Target, an SRPBCC domain-containing protein from Nocardiaceae: MSNREFTLVRIFDAPRDLVFRAWIEPEQIAEWAGPQGFTTRRDSIVAEPVPGGRYESIMVSDADGTEYRSAGVFREIVEPERLVFTWGDPTGDGGPEHDSVITVTFTDAGNGKTALNFHLLAPGPLSPDDSAAHGWGQSLDRLARTVAKG

Starting design, a 73-residue minibinder: SEVAMRALVKVTKMLLEKLAKAARRIVALLEKIAKKGGKMTEEDRQDLENKTKYYKNVAEQLVYFLKEWAKSQ

A model of the two together, with the target as the first chain:
Amino acid sequence: MSNREFTLVRIFDAPRDLVFRAWIEPEQIAEWAGPQGFTTRRDSIVAEPVPGGRYESIMVSDADGTEYRSAGVFREIVEPERLVFTWGDPTGDGGPEHDSVITVTFTDAGNGKTALNFHLLAPGPLSPDDSAAHGWGQSLDRLARTVAKG
Amino acid sequence: SEVAMRALVKVTKMLLEKLAKAARRIVALLEKIAKKGGKMTEEDRQDLENKTKYYKNVAEQLVYFLKEWAKSQ
């Protein structure tokens, strides 16, 4: 039950509106989404940032070209402070109710910086090796580099 | 710097509230086991391990946040 969730916190050298937009603008998503060693295909990204809108992408292993699809729906969008969406493997069982629920909150940290809180609640037990937390942590570190450019 | 201090307080409070909730869930499990005569099942042991793992995760993120905030000043 409680191994179904984790939280990550990061401080970004960018204002909230820029960090928030990086989650919903396909050109920016393509720059940061995915753990180290993966590239998210720009042409695969769907981001319809309204409640019930589609949120989808394909990441590709840099090593061997294997494709990994992820899909979900937006549930809550309060720009620039809060984003809630479902996220999972669209080839798996059921729809969004059987996916993870991700909540991202963005707090103005002053001096052009943002404090980001990431929470994931999975529909079942997460791997005991913490691979999901590590992978999302790597993606958030890429996001930090992406938004610091501008 | 006033905005930065407000953010520090707000985020720290949020994470401490998550920690308190995680701790209460551990206590609730232990009370449930006590009501059953203190006999832990394998499911109870796994549940306790999982709840303490989330508590540790949130505690680690709080420490990380405070260190990164201090470096950003």
């Amino acid at each position: 039950m409680s191994n179904r969730e984790f939280t990550l916190v990061r401080i970004f050298d960018a204002p909230r509106d820029l960090v928030f937009r990086a989650w919903i603008e396909p050109e920016q998503i393509a720059e940061w989404a995915g753990p180290q060693g993966f590239t998210t295909r720009r042409d695969s990204i769907v981001a319809e940032p309204v409640p019930g809108g589609r949120y989808e992408s394909i990441m590709v292993s840099d090593a061997d070209g294997t494709e990994y699809r992820s899909a979900g729906v937006f549930r809550e969008i309060v720009e620039p402070e809060r984003l809630v969406f479902t996220w999972g493997d669209p080839t798996g069982d059921g729809g969004p109710e059987h996916d993870s629920v991700i909540t991202v909150t963005f707090t103005d940290a002053g001096n052009g910086k943002t404090a980001l809180n990431f929470h994931l609640l999975a529909p079942g037990p997460l791997s005991p090796d913490d691979s999901a937390a590590h992978g999302w942590g790597q993606s958030l570190d890429r996001l930090a580099r992406t938004v610091a450019k501008g | 710097s006033e905005v930065a201090m407000r953010a520090l307080v707000k985020v720290t409070k949020m994470l401490l509230e998550k920690l308190a909730k995680a701790a209460r869930r551990i206590v609730a499990l232990l009370e449930k086991i006590a009501k059953k005569g203190g006999k832990m099942t394998e499911e109870d042991r796994q549940d306790l391990e999982n709840k303490t793992k989330y508590y540790k995760n949130v505690a680690e993120q709080l420490v990380y946040f405070l260190k990164e905030w201090a470096k950003s000043q």

The site lies on the target's strands, along Asn3 to Ile11 and between Thr107 and His119, with loops alongside. The binder's first helix lies against target Val9, Thr107, Ala109 and Asn117, while its second follows the stretch from Ser2 to Ile11. All structures here are computer models, and the effects on binding are predicted from them rather than measured. Each trial mutates the parent, meaning the best binder so far.

## Trial 1: position 25

Binder Arg25, in the first helix, forms a salt bridge with target Glu5. Is it true that Arg25→Tyr would impair recognition of the target?

Yes, recognition is predicted to suffer, and the variant has no reliable pose. The lost salt bridge is a tempting explanation, but this trial cannot separate removing arginine from adding a bulky ring.

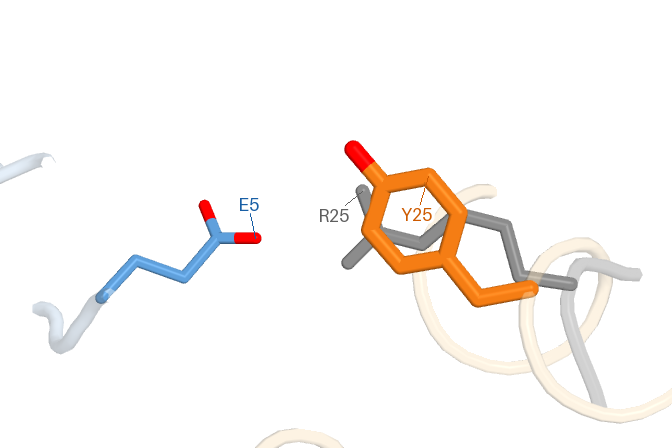
Arg25→Tyr beside target Glu5, with the old side chain in gray, the new one in orange and the target in blue. These views use one predicted model apiece and draw its polar contacts as dashes; the text follows the consensus of the predictions, so the two can differ.

## Trial 2: position 15

Leu15, in the binder's first helix, rests against target Val9. Does the Leu15→Lys variant bind more tightly than the parent?

No, predicted binding is far weaker, with no clear placement on the target. Lysine probably forces a charge into a hydrophobic contact, so Leu15 stays.

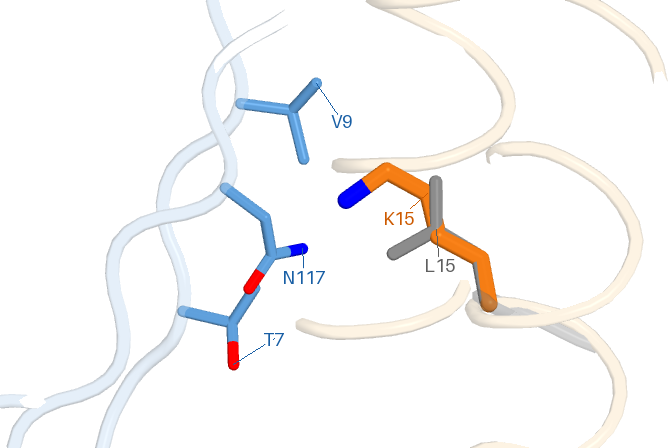
Leu15→Lys overlaid on the parent's pose, with target Thr7, Val9 and Asn117.

## Trial 3: position 7

Binder Ala7, early in the first helix, sits against target Ala109. True or false: with Ala7→Leu, the binder no longer binds as well as the parent?

True, it is expected to bind less well, and its pose is uncertain. Two facing alanines allow a close approach that may leave too little room for leucine.

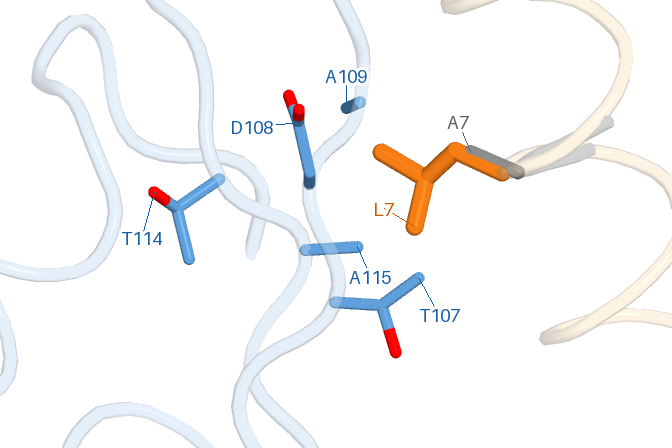
Ala7→Leu overlaid on the parent's pose, near target Thr107, Asp108 and Ala109.

## Trial 4: position 57

In the binder's second helix, Asn57 touches target Phe6 and hydrogen-bonds to the backbone of Thr7. How does the Asn57→Tyr variant bind compared with the parent?

It is predicted to bind more weakly and cannot be placed with confidence. Asparagine's short amide suits an exposed strand backbone, and tyrosine probably cannot reproduce that bond.

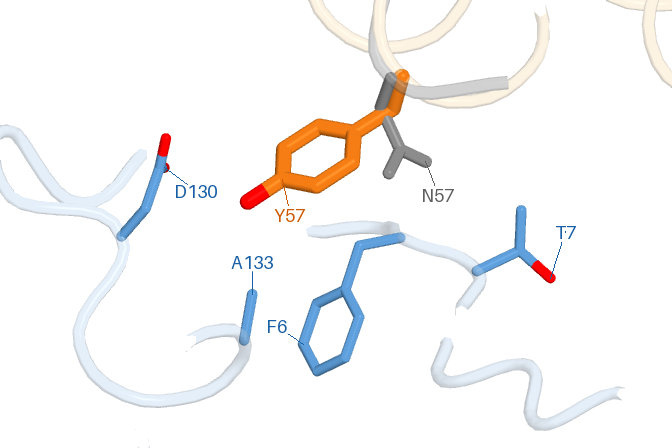
Asn57→Tyr with target Phe6, Thr7, Asp130 and Ala133.

## Trial 5: positions 7 and 61

Binder Ala7 meets target Ala109. Gln61, in the second helix, lies against target Thr7 and Leu8 and hydrogen-bonds to the backbone of Val9. How does Ala7→Leu + Gln61→Glu affect the binder?

The variant probably underperforms the parent, and no dependable pose emerges. Glutamate lacks glutamine's hydrogen-bond donor, but Ala7→Leu is unfavorable alone, so glutamate's share of the loss is unknown.

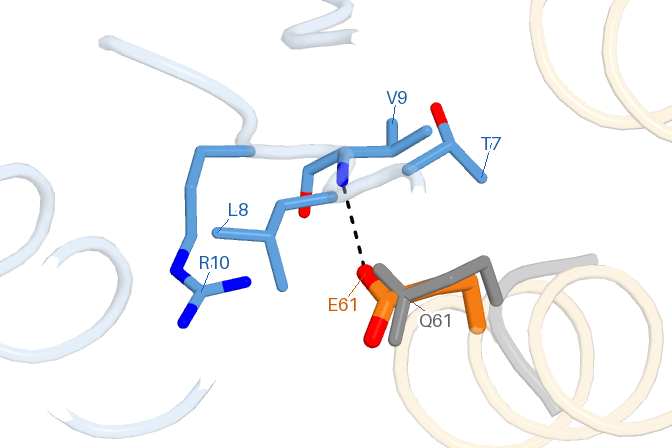
Gln61→Glu with target Thr7, Leu8, Val9 and Arg10.

## Trial 6: positions 11 and 69

Binder Val11, in the first helix, contacts target Thr107, while Trp69, in the second, grazes target Ile11. Would Val11→Leu + Trp69→Leu impair recognition?

It would, according to the prediction, and the binding geometry is unresolved. Both positions remain hydrophobic, which suggests that shape matters, though either mutation could be responsible.

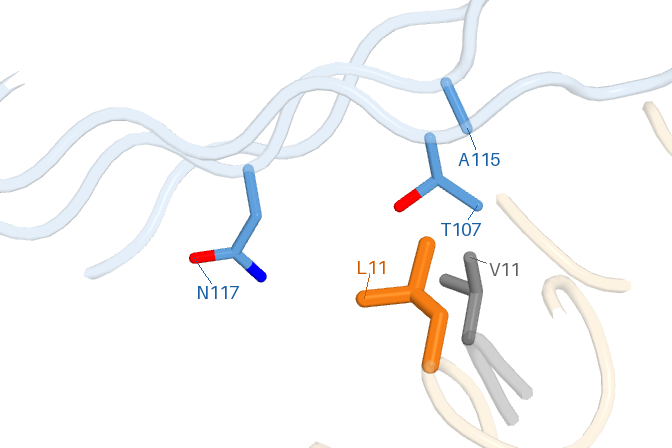
Val11→Leu with target Thr107, Ala115 and Asn117.

## Trial 7: position 61

Binder Gln61 lies over target Thr7 and Leu8, bonding to the Val9 backbone. Does Gln61→Lys give tighter binding than the parent?

No, computed binding is much weaker, without a trustworthy pose. Lysine can donate hydrogen bonds but cannot accept them, and its charged tip is probably a poor substitute for a neutral amide against the strand.

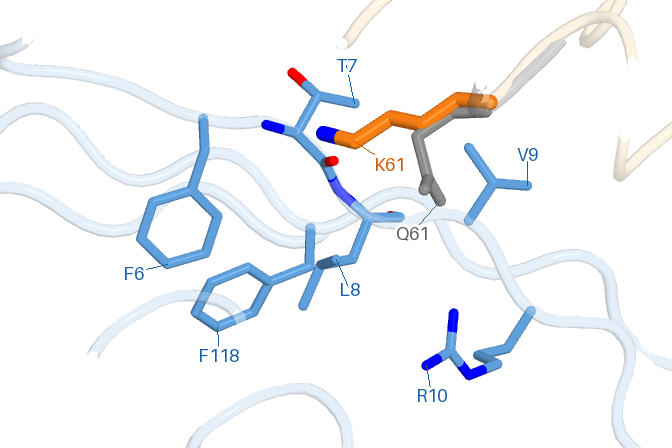
Gln61→Lys overlaid on the parent's pose, with target Phe6 through Arg10 and Phe118.

## Trial 8: position 46

Gln46, in the binder's second helix, has no lasting contact with the target. True or false: Gln46→Glu binds less well than the parent, which is still the starting design?

False, it is predicted to bind better, and this variant becomes the parent. Glu46 only brushes target Met1, but at the other end of the helix, Trp69 now settles against target Ile11 and Ala109. The benefit may come indirectly, from a small change in how the helix sits.

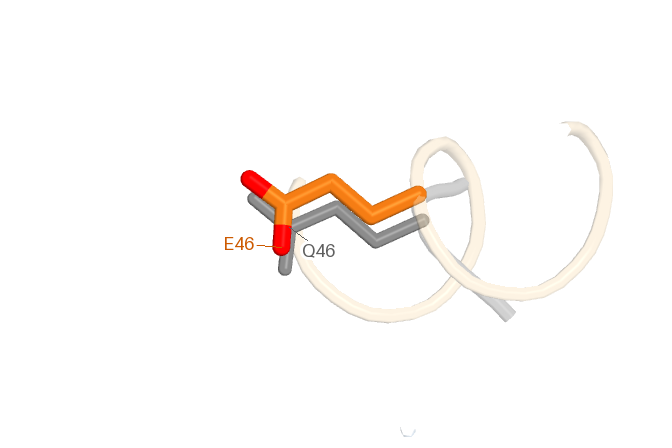
Gln46→Glu, with no target residue near enough to draw.

## Trial 9: positions 3 and 11

In the binder's first helix, Val3 rests on target Gly110 and Val11 on target Thr107. How does Val3→Ile + Val11→Lys bind compared with the parent?

Modelled binding is far weaker, and no convincing pose is found. A charge at a packed position looks more disruptive than one extra carbon at position 3, but neither mutation is tested alone.

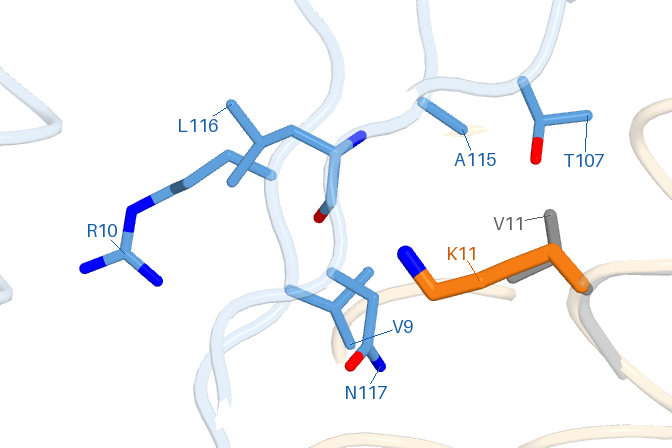
Val11→Lys overlaid on the parent's pose, near target Val9, Thr107, Ala115 and Asn117.

## Trial 10: position 7

The methyl group of binder Ala7 fits against target Ala109. What does Ala7→Tyr do to the design?

The variant probably falls far short of the parent, and its placement is unreliable. Leucine and tyrosine both fare poorly here, which points to limited space.

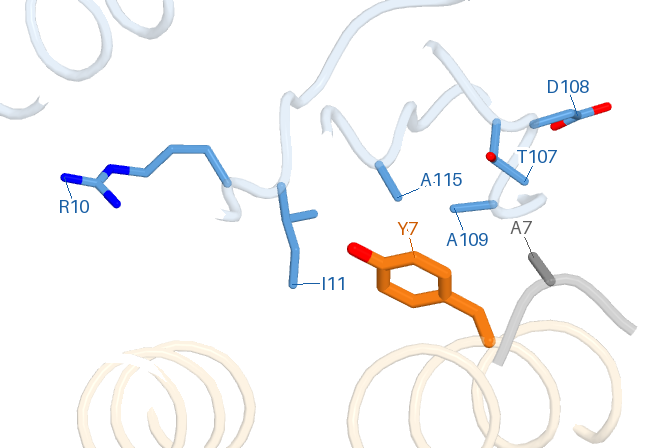
Ala7→Tyr near target Ile11, Thr107, Ala109 and Ala115.

## Trial 11: position 65

Phe65, in the binder's second helix, covers target Val9 and Ile11. Is it true that Phe65→Val would impair recognition?

Yes, the predicted impairment is large, and the pose becomes uncertain. Valine is hydrophobic too, but is probably too short to span the patch that the ring covers.

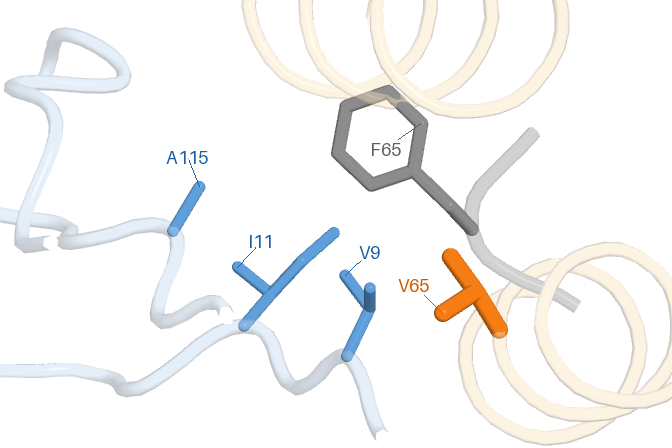
Phe65→Val with target Val9, Ile11 and Ala115.

## Trial 12: position 4

Binder Ala4, near the start of the first helix, lightly touches target Ala109 and Gly110. Does the Ala4→Ile variant bind more tightly than the parent?

No, binding is predicted to weaken. Ile4 presses on target Gly110 and Asn111, but binder Val3, Tyr64 and Trp69 lose their packing with target Gly110, Arg10 and Ala109, respectively. The larger side chain may gain its local contacts by tilting the binder away from others.

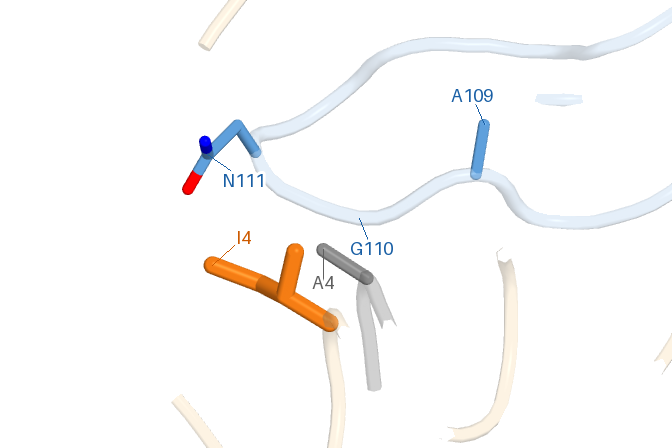
Ala4→Ile with target Ala109, Gly110 and Asn111.

## Trial 13: position 61

Binder Gln61 combines packing against target Thr7 and Leu8 with a bond to the Val9 backbone. True or false: with Gln61→Leu, the binder no longer matches the parent?

True, it is expected to bind far less well, with no settled pose. Leucine offers similar bulk but no polar group, suggesting that packing cannot replace the hydrogen bond.

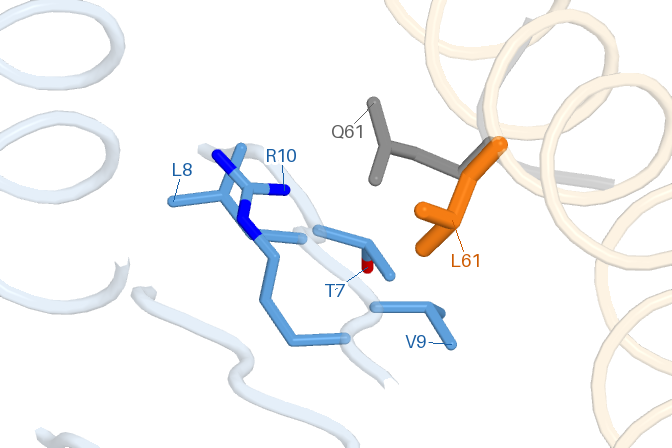
Gln61→Leu overlaid on the parent's pose, with target Thr7 through Arg10.

## Trial 14: positions 34 and 53

Binder Ala34, in the first helix, makes no consistent target contact. Lys53, in the second, forms a salt bridge with target Asp130 and a hydrogen bond to the Pro128 backbone. How does Ala34→Glu + Lys53→Ala bind compared with the parent?

It is predicted to bind more tightly, and both mutations are carried forward. Neither new residue holds on to the target. Binder Asn50 also loses its packing against target Asn3, and binder Tyr54 its hydrogen bond to target Thr7. The contacts do not explain the gain, and neither mutation can be credited alone.

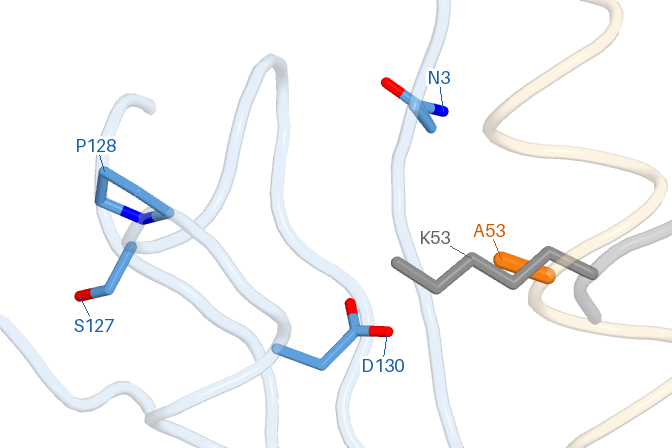
Lys53→Ala with target Asn3, Ser127, Pro128 and Asp130.

## Trial 15: positions 10 and 61

Binder Lys10, in the first helix, just reaches target Thr107, while Gln61 engages target Thr7, Leu8 and the Val9 backbone. How does Lys10→Ser + Gln61→Trp affect the binder?

It probably underperforms the parent by a wide margin, and no reliable pose results. Replacing the amide with a large ring is a plausible cause, given the other results at position 61, though serine may contribute.

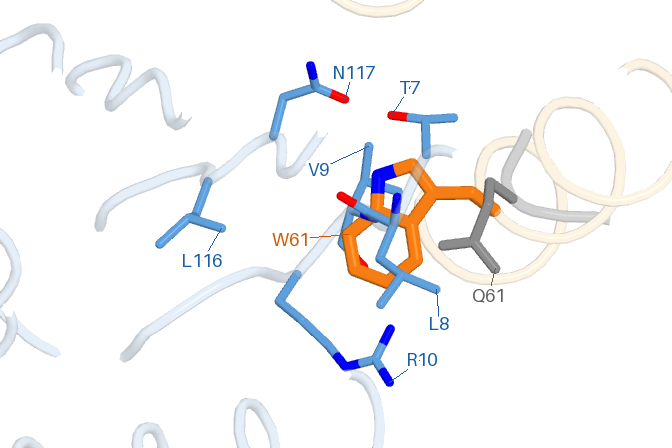
Gln61→Trp overlaid on the parent's pose, with target Thr7 through Arg10, Leu116 and Asn117.

## Trial 16: position 61

The parent's Gln61 still contacts target Thr7 and Leu8 and bonds to the Val9 backbone. Would Gln61→Ile impair recognition?

Yes, predicted recognition drops sharply, leaving the binder's position in doubt. Like leucine, isoleucine has no side-chain group to bond with the strand, which supports a need for the amide.

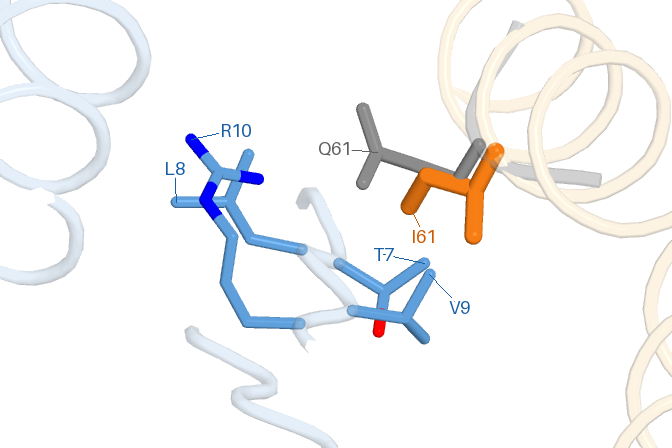
Gln61→Ile overlaid on the parent's pose, with target Thr7 through Arg10.

## Trial 17: position 25

Binder Arg25 pairs with target Glu5 in a salt bridge. Does the Arg25→Glu variant bind more tightly than the parent?

Yes, computed binding is far tighter, and this variant becomes the parent. Glu25 lies near the like charge of target Glu5, normally a penalty, so the local contact does not explain the result. Elsewhere, binder Glu46 gains packing against target Pro125, and binder Asn50 touches target Asn3 and hydrogen-bonds to its backbone. Glutamate may favor a shift toward these contacts. Removing arginine seems insufficient by itself, since tyrosine fares worse, albeit in an earlier parent.

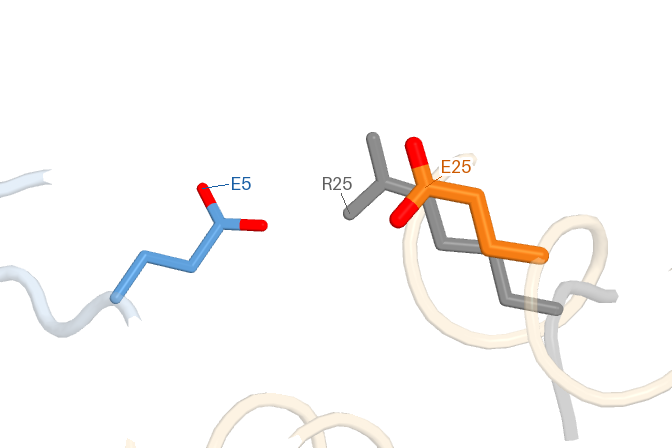
Arg25→Glu beside target Glu5.

## Trial 18: position 49

Glu49, in the binder's second helix, has no persistent partner on the target. True or false: with Glu49→Ala, the binder binds less well than the parent?

True, and the predicted loss is large. Ala49 skims target Leu126, while binder Val3, Tyr64 and Trp69 lose their packing with target Asp108, Arg10 and Ile11, respectively. Glu49 may help orient the binder indirectly, but its own contacts do not show how.

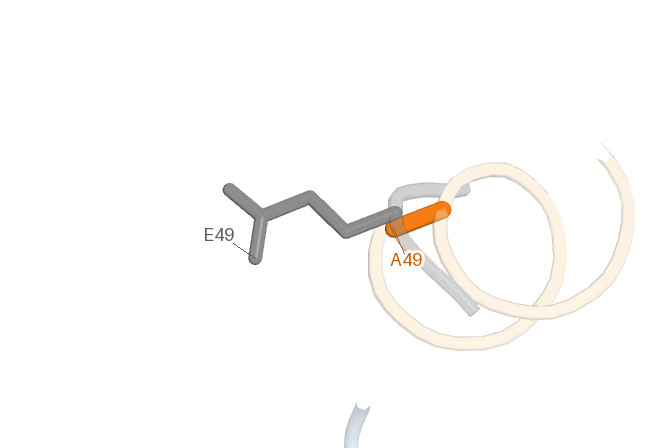
Glu49→Ala, with no target residue near enough to draw.

## Trial 19: position 10

Binder Lys10 makes only glancing contact with target Thr107. How does the Lys10→Arg variant bind compared with the parent?

It is modelled to bind much more weakly. Arg10 brushes target Asp108, Ala109 and Gly110. Binder Val3 trades target Asp108 for Asn111, and binder Met14 trades target Asn117 for Val9. Binder Val11 gains target Ile11, while binder Asn57 loses its packing against target Thr7. Although the charge is unchanged, arginine's broader tip may push the first helix into a less favorable position.

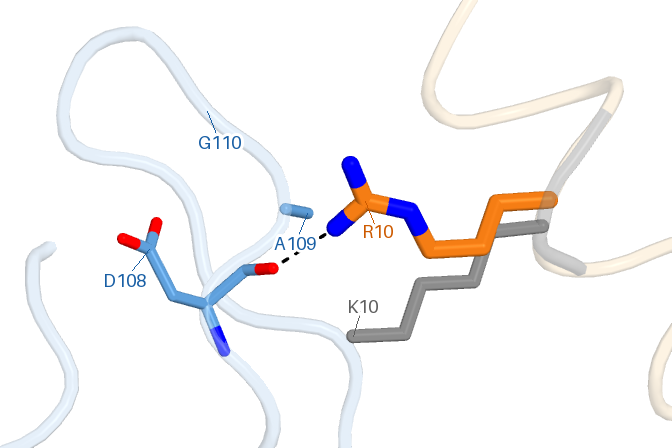
Lys10→Arg, with the parent overlaid on the variant's pose, near target Asp108, Ala109 and Gly110.

## What the target favors

The best design comes from trial 17 and carries Arg25→Glu + Ala34→Glu + Gln46→Glu + Lys53→Ala: SEVAMRALVKVTKMLLEKLAKAAREIVALLEKIEKKGGKMTEEDREDLENKTAYYKNVAEQLVYFLKEWAKSQ

It is predicted to bind far better than the starting design, through a confidently modelled interface.

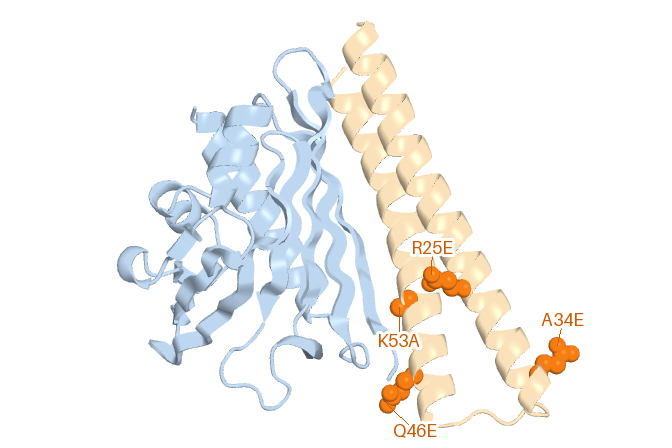
The final complex, with the target in pale blue, the binder in pale orange and the side chains that differ from the start as orange spheres.

The predictions favor a second helix that offers amides to the target's backbone: Asn50 to Asn3, Gly124 and Leu126, Asn57 to Thr7, and Gln61 to Val9. The evidence is strongest for Gln61, where every variant does worse. Aromatic side chains flank these bonds, with Phe65 covering target Val9 and Ile11. Binder Tyr54, Tyr64 and Trp69 add packing, although they, like Asn50, are never mutated alone.

On the first helix, the predictions favor small residues at positions 4 and 7, hydrophobic Leu15, and lysine over arginine at position 10. They also favor glutamate at binder positions 25, 46 and 49, and Glu34 together with Ala53, for reasons that direct contacts leave largely unexplained.

The changes to avoid are added bulk facing target Ala109 and Gly110, a positive charge or a shortened side chain over target Val9, and replacement of the amides that bond to the strand.